# A helical minibinder against a pyridoxamine 5'-phosphate oxidase family protein

The target, a pyridoxamine 5'-phosphate oxidase family protein from Mycobacteriales: MVRALLDVEITELLQADTVARLATIDPDGYPHVTPIWFLWTADAFHFTSYRDRPHLDRIHADPRVGLVIDIEDELRADGERPNRQVRVTGDAVLTPDTDYLWTDRIRAKYLGAAGDRPRNRERILITVRPREIVAVASV

The starting binder, 66 residues long: DRDDVLRAIADRAFRRFLDAVRRLAREFSSNGGFSRDGRRRFVRLVRRLFRRFLRRVKELALALDQ

Folding the sequences together gives this model.
Amino acid sequence: MVRALLDVEITELLQADTVARLATIDPDGYPHVTPIWFLWTADAFHFTSYRDRPHLDRIHADPRVGLVIDIEDELRADGERPNRQVRVTGDAVLTPDTDYLWTDRIRAKYLGAAGDRPRNRERILITVRPREIVAVASV
Amino acid sequence: DRDDVLRAIADRAFRRFLDAVRRLAREFSSNGGFSRDGRRRFVRLVRRLFRRFLRRVKELALALDQ
């Protein structure tokens, strides 16, 4: 059974440090799915990648993207493990991640300000403002 | 560097695993403690938490290469 998520559940999911799955379209119209870290802020999803990653070429040619973010809840006493998910479509916009500013924000979310990373390669910011959002839980 | 980030991923995920085990242990203690069946169920659930920890490290590491 599927139910709509409450607003608080959506907020929790969008702030969670789960791995997003980003779908991009190749020149033949086939979808490709990339696991990627994300940050939700300012009513948009933000991802960063090194400039040479193939999904960036796909987005440059066709900006239509899809993504899913989900959390698998703790195993319950009844043996069920509920899943909550947000599925999104939108158009991606590519801009430079100047000084790794967005990479640093995303890393802070997932790593808790741990670690440092060489800044010797160019990274690109992928910004997606949702066109459509479906937020549901499976029971 | 990459090794430092992988270490950070693993350390943070392991701490979450330990916190989950502690919460589970408190629940079992509060609910009549560790009968023989309770001990078996506790071990089974800890093993599931450990597998979840391993999966999380793997998934975060795969996404790091982007």
């Amino acid at each position: 059974m599927v139910r709509a998520l409450l607003d608080v559940e959506i907020t929790e999911l969008l702030q969670a440090d789960t791995v997003a799955r980003l779908a991009t379209i190749d020149p033949d119209g086939y979808p490709h799915v990339t696991p990627i870290w994300f940050l939700w802020t300012a009513d948009a999803f933000h991802f960063t990648s090194y400039r040479d990653r193939p999904h960036l070429d796909r987005i440059h040619a066709d900006p239509r993207v899809g993504l899913v973010i989900d959390i698998e809840d703790e195993l319950r006493a009844d043996g069920e493990r509920p899943n909550r998910q947000v599925r999104v479509t939108g158009d991606a916009v590519l801009t430079p991640d100047t000084d790794y500013l967005w990479t640093d924000r995303i890393r802070a979310k997932y790593l808790g300000a741990a670690g440092d990373r060489p800044r010797n390669r160019e990274r690109i910011l992928i910004t997606v403002r949702p066109r459509e959002i479906v937020a549901v839980a499976s029971v | 560097d990459r090794d430092d980030v992988l270490r950070a991923i693993a350390d943070r995920a392991f701490r979450r695993f330990l916190d989950a085990v502690r919460r589970l242990a408190r629940e079992f203690s509060s609910n009549g403690g560790f009968s023989r069946d309770g001990r078996r169920r506790f071990v089974r659930l800890v093993r599931r938490l450990f597998r979840r920890f391993l999966r999380r490290v793997k998934e975060l590491a795969l996404a790091l290469d982007q």

The site centres on a hydrophobic patch of target residues Val19, Pro35, Ile36, Trp37, Tyr110 and Leu111, bordered by charged groups such as Asp17, Arg21 and Glu72. The binder covers it with Val5, Ile9 and Arg12 from its first helix and Leu60, Ala63 and Leu64 from its second. All structures and binding outcomes here come from computational prediction, not experiment.

Each variant is made from, and compared with, the best design so far, called the parent.

## The helix ends and the hydrophobic patch

L45R/L49Q/A63P is predicted to bind more weakly than the starting design. Binder Pro63 meets the same target residues as alanine, and neither Arg45 nor Gln49 makes a lasting contact, but the second helix loses hydrogen bonds to the target backbone at Asp17 and Glu72. Proline may distort the helix, though the leucine replacements could also contribute.

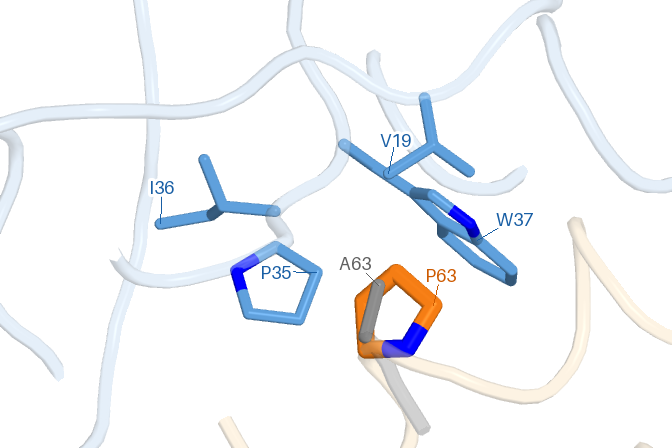
A63P beside target Val19, Pro35, Ile36 and Trp37, with the old side chain gray, the new one orange and target residues blue. These views use one predicted model apiece and draw its polar contacts as dashes; the text follows the consensus of the predictions, so the two can differ.

With V5E/D11R, computed binding goes up, and this variant becomes the parent. Binder Glu5 keeps valine's contact with target Leu111 and adds a salt bridge to Arg117, despite the nearby Asp116. Binder position 11 has no stable partner before or after, so the new ion pair is the likelier, though unproven, cause.

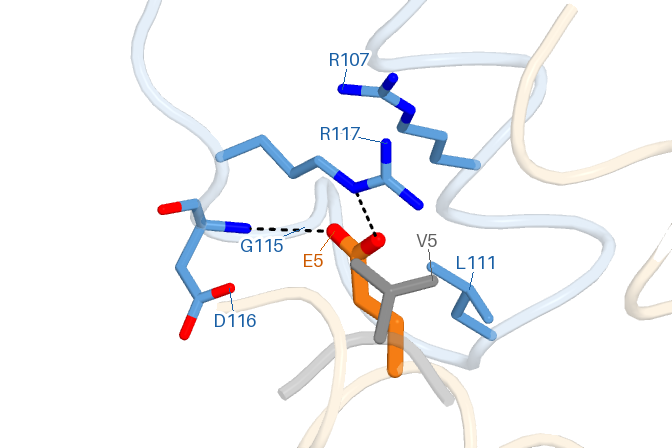
V5E near target Leu111, Asp116 and Arg117.

L45M/A63M/L64R is predicted to be strongly deleterious. The binder can no longer be placed reliably, so its new contacts are unknown. In the parent, Ala63 lies against target Ile36 and Trp37, and Leu64 against Trp37 and Arg117; crowding by methionine and repulsion between arginines are both plausible.

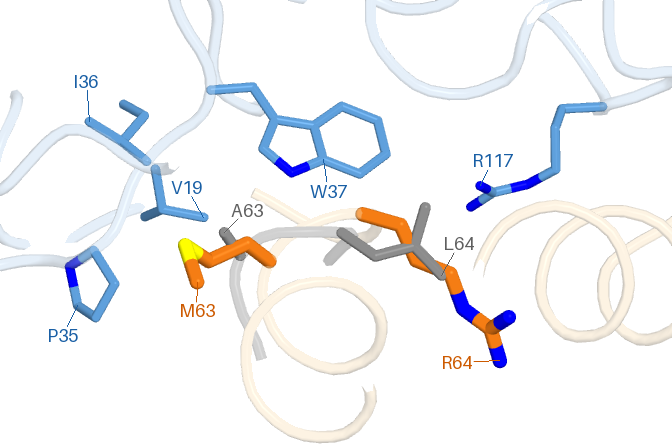
A63M and L64R with target Ile36, Trp37 and Arg117.

Computed binding goes down with A63V/Q66H. Binder Val63 adds contact with target Pro35, while His66 trades glutamine's packing against Thr34 and Ile36 for hydrogen bonds to Pro35 and Arg123. The backbone of binder Leu60 loses its bond to target Trp37, suggesting that the helix end sits differently.

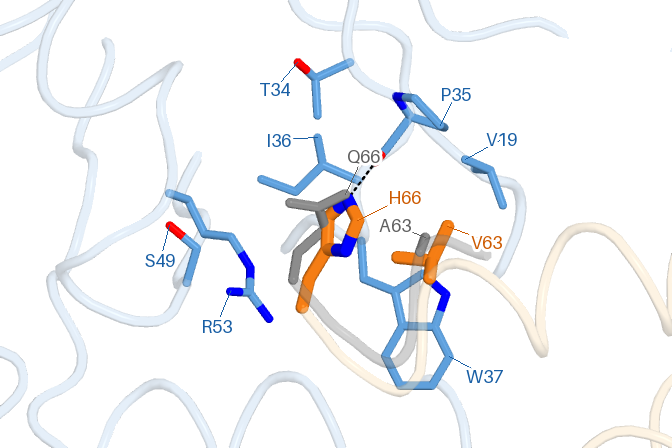
Q66H and A63V along target Thr34, Pro35, Ile36 and Trp37.

E27M/A63K is predicted to bind far more weakly, and the modelled arrangement is too uncertain to interpret. The parent's Glu27 rests on target Arg76 and Ala77, so its loss may count. Lysine also puts a long, charged chain where binder Ala63 offers the hydrophobic patch only a methyl group.

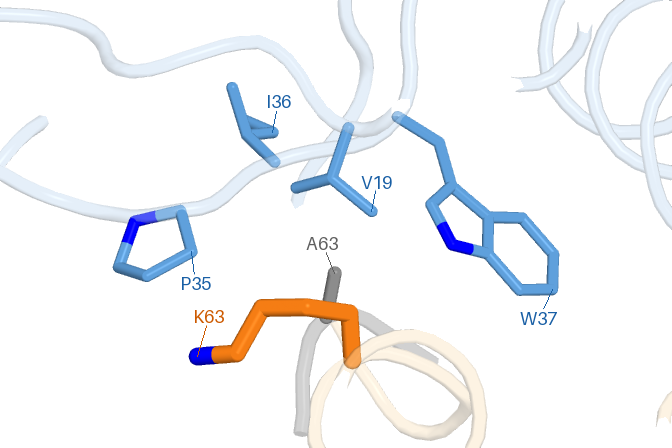
A63K with target Val19, Pro35, Ile36 and Trp37.

## The flanking loops and charged rim

E27Q/L45V is predicted to be neutral, and the parent stays. Binder Gln27 lets go of target Arg76 and Ala77, and the shorter Val45 only grazes Leu75. Apparently these contacts with the outlying loop contribute little.

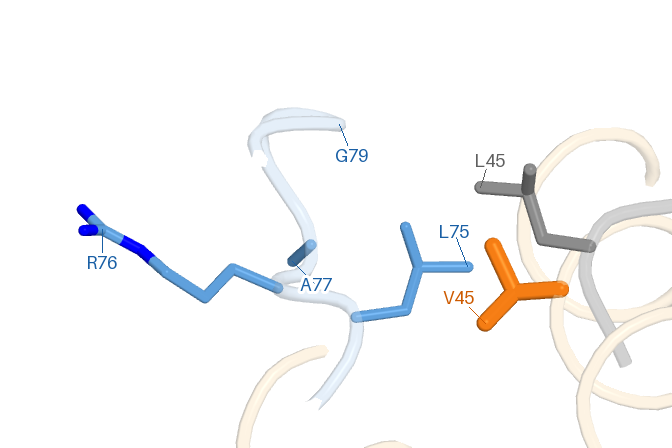
L45V facing target Leu75, Arg76 and Ala77.

R12V/Q66E lowers computed binding. Binder Arg12 pairs with target Asp17 and donates hydrogen bonds to the backbone of Lys109 and Tyr110, neither of which a valine side chain can do. Binder Glu66 gains a salt bridge to target Arg53 but leaves Ile36, and seems not to compensate.

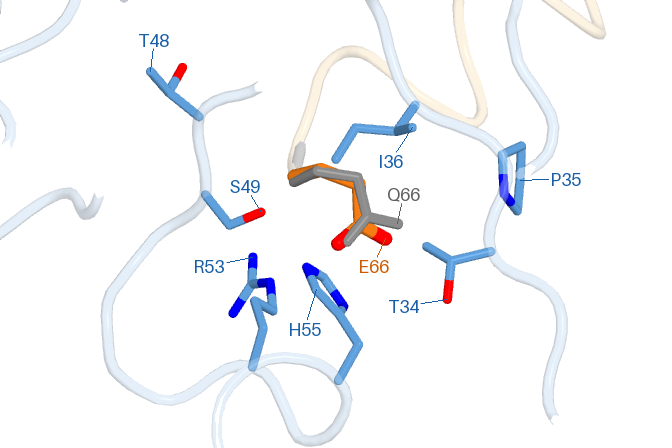
Q66E near target Thr34, Ile36 and Arg53.

R2A/E5Q is predicted to be deleterious. Binder Gln5 still lies against target Leu111 and Arg117 but cannot form the salt bridge, and Ala2 gives up most of arginine's contact with Arg117. A looser hold on that target residue may explain the decline.

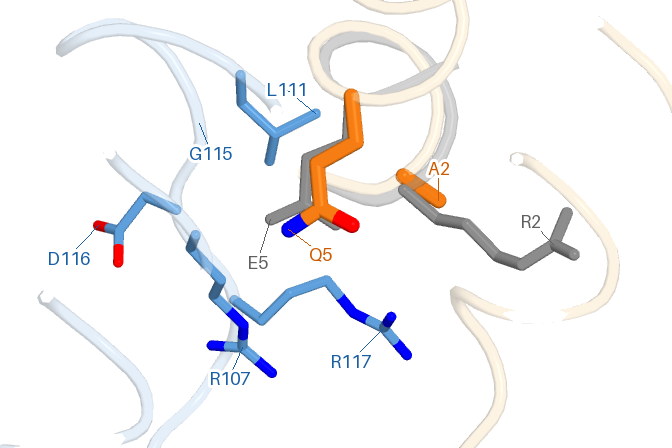
E5Q and R2A beside target Leu111, Asp116 and Arg117.

With R23Y/L64D, computed binding goes down sharply. Binder Tyr23 stays against target Glu74 without the former salt bridge. Binder Asp64 gains one with target Arg117, but sets a carboxylate against Trp37, which also loses contact with binder Ala63. Taking a charge out of water beside that ring probably costs more than the ion pair returns.

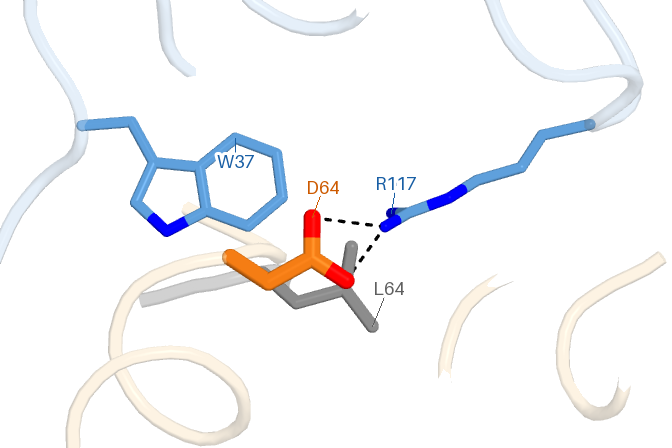
L64D with target Trp37 and Arg117.

The R2Q/E27V variant is predicted to bind more weakly. Binder Gln2 hardly reaches target Arg117, and Val27 touches Ala77 without glutamate's hydrogen bond. Since position 27 shed its contacts harmlessly in E27Q/L45V, suspicion falls on losing binder Arg2, although valine is also a poor helix former.

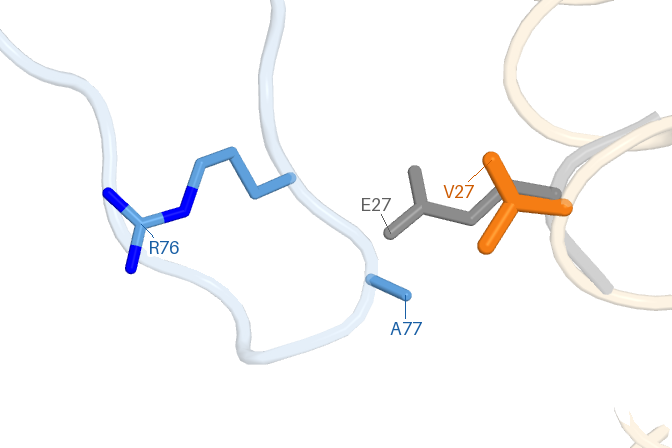
E27V next to target Arg76 and Ala77.

## Around target Trp37 and Leu111

R23S/L60H is predicted to bind more tightly and becomes the parent. Binder His60 preserves leucine's packing against target Val19, Trp37 and Tyr110, while its ring hydrogen-bonds to Trp37 and the backbone of Asp17. Histidine seems to satisfy polar groups within an otherwise greasy site. Binder Ser23, which exchanges a salt bridge to target Glu74 for a hydrogen bond, may share the credit.

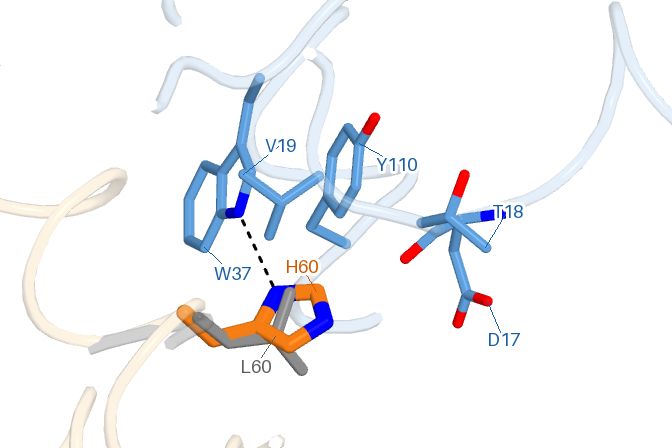
L60H among target Asp17, Val19, Trp37 and Tyr110.

I9F/H60Y brings a large drop in computed binding. Binder Phe9 loses isoleucine's contacts with target Trp37 and Leu111. Binder Tyr60 now lies against those two residues, leaving Val19 and Tyr110 and forfeiting histidine's hydrogen bonds. The two larger rings probably cannot fit the original arrangement.

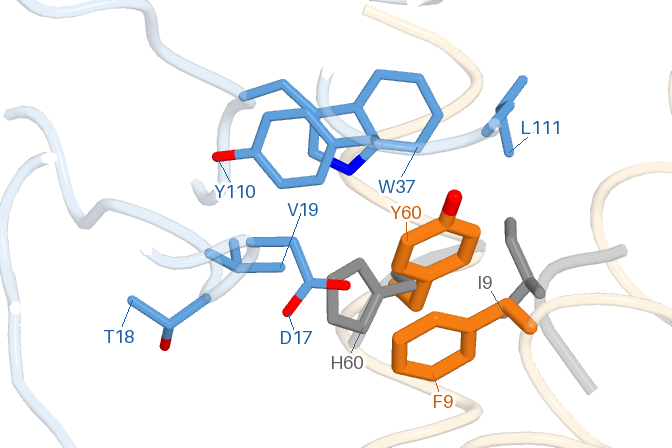
H60Y and I9F with target Val19, Trp37, Tyr110 and Leu111.

D1S/E5A leaves computed binding about level and is not kept. Binder position 1 is marginal either way, and Ala5 retains target Leu111 while losing the salt bridge to Arg117. That bridge is thus dispensable here, which hints that losing binder Arg2 mattered in R2A/E5Q.

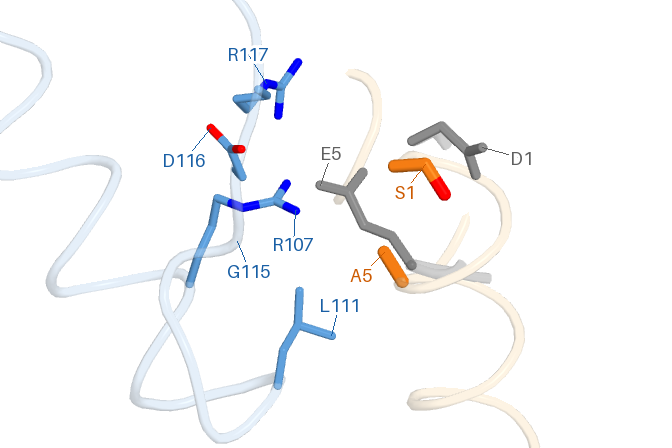
E5A and D1S near target Leu111, Asp116 and Arg117.

## The binder's tail and the charges along its helices

R52E/Q66T is predicted to be neutral, so the parent stands. Reversing the charge at binder position 52 swaps a salt bridge with target Glu72 for one with Arg81, leaving a like charge nearby either way. Binder Thr66 maintains the backbone hydrogen bond to target Tyr50.

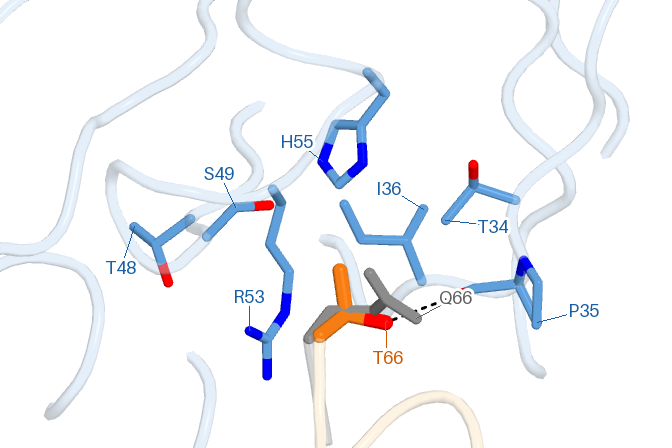
Q66T beside target Pro35, Ile36 and Arg53.

A8V/R52D/L62K is predicted to be beneficial and is carried forward. Binder Val8 rests on target Leu111, which alanine only brushes, and binder Arg12 regains contact with Leu111 while losing its salt bridge to Asp17. Binder Asp52 switches its pairing from target Glu72 to Arg81, and Lys62 lies on Pro35 as leucine does. Better coverage of Leu111 is a reasonable explanation, but no replacement is tested alone.

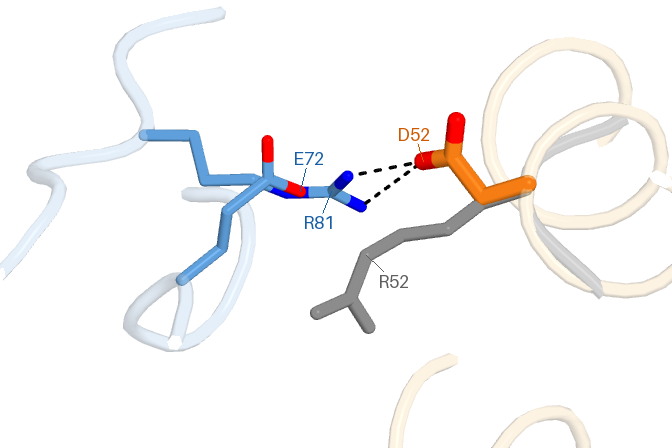
R52D with target Glu72 and Arg81.

For R12L/A63W/Q66T, computed binding goes down steeply. Binder Leu12 keeps target Leu111 but loses the hydrogen bonds to Lys109 and Tyr110. Binder Trp63 leaves target Val19 and reaches Arg107, and binder Leu64 comes off Trp37, as though the bulky ring displaced the helix end. Q66T, tolerated earlier, is the least likely cause.

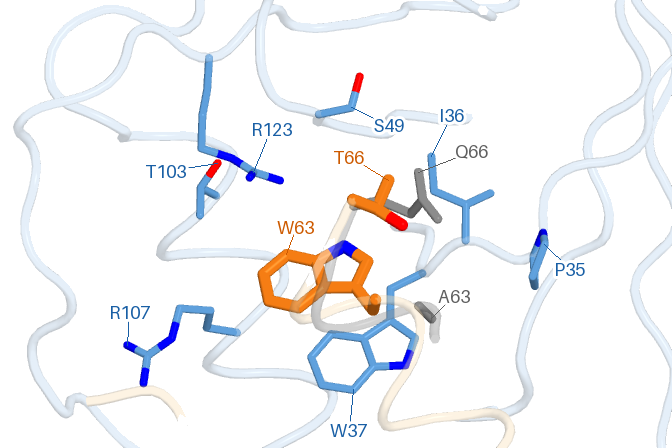
Q66T and A63W among target Ile36, Trp37, Ser49 and Arg107.

R12K/R48H/L49I makes little difference to predicted binding and is set aside. Binder Lys12 keeps a hydrogen bond to target Tyr110 and pairs with Asp17, apparently covering much of arginine's role. Binder His48 largely withdraws from target Leu75 and loses the bond to Gly79, while Ile49 still touches Leu75.

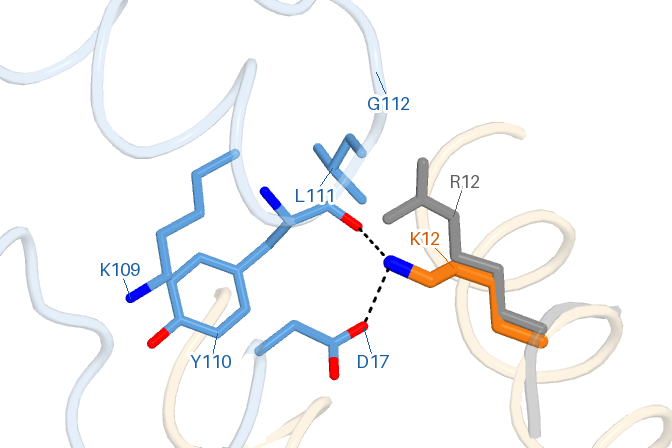
R12K near target Asp17, Lys109, Tyr110 and Leu111.

## The interface as a whole

The best design carries V5E/A8V/D11R/R23S/R52D/L60H/L62K. It is predicted to bind far more tightly than the starting design, with a confidently modelled interface.

Its sequence: DRDDELRVIARRAFRRFLDAVRSLAREFSSNGGFSRDGRRRFVRLVRRLFRDFLRRVKEHAKALDQ

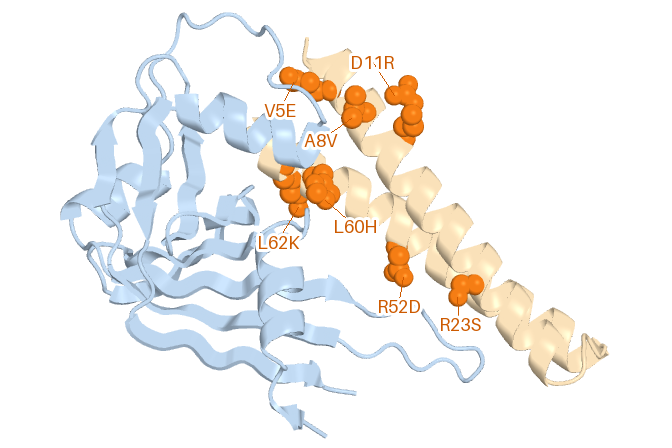
The final complex, with the target pale blue, the binder pale orange and side chains that differ from the start as orange spheres.

The predictions favor a close fit around target Trp37: on the binder, a small alanine at 63, aliphatic side chains at 9 and 64, and a histidine at 60 that both packs and hydrogen-bonds. On the first helix they favor valine at 8 against target Leu111, a long cationic hydrogen-bond donor at 12, and arginine at 2 alongside target Arg117. Binder position 5 accepts glutamate or alanine, 52 either charge, and 66 glutamine or threonine, while contacts with the target loop around Leu75 look more negotiable.

Because the replacements come in groups, each preference is an inference. With that caveat, the predictions argue against proline or larger residues at binder position 63, charge at 64, large aromatics together at 9 and 60, and purely hydrophobic side chains at 12.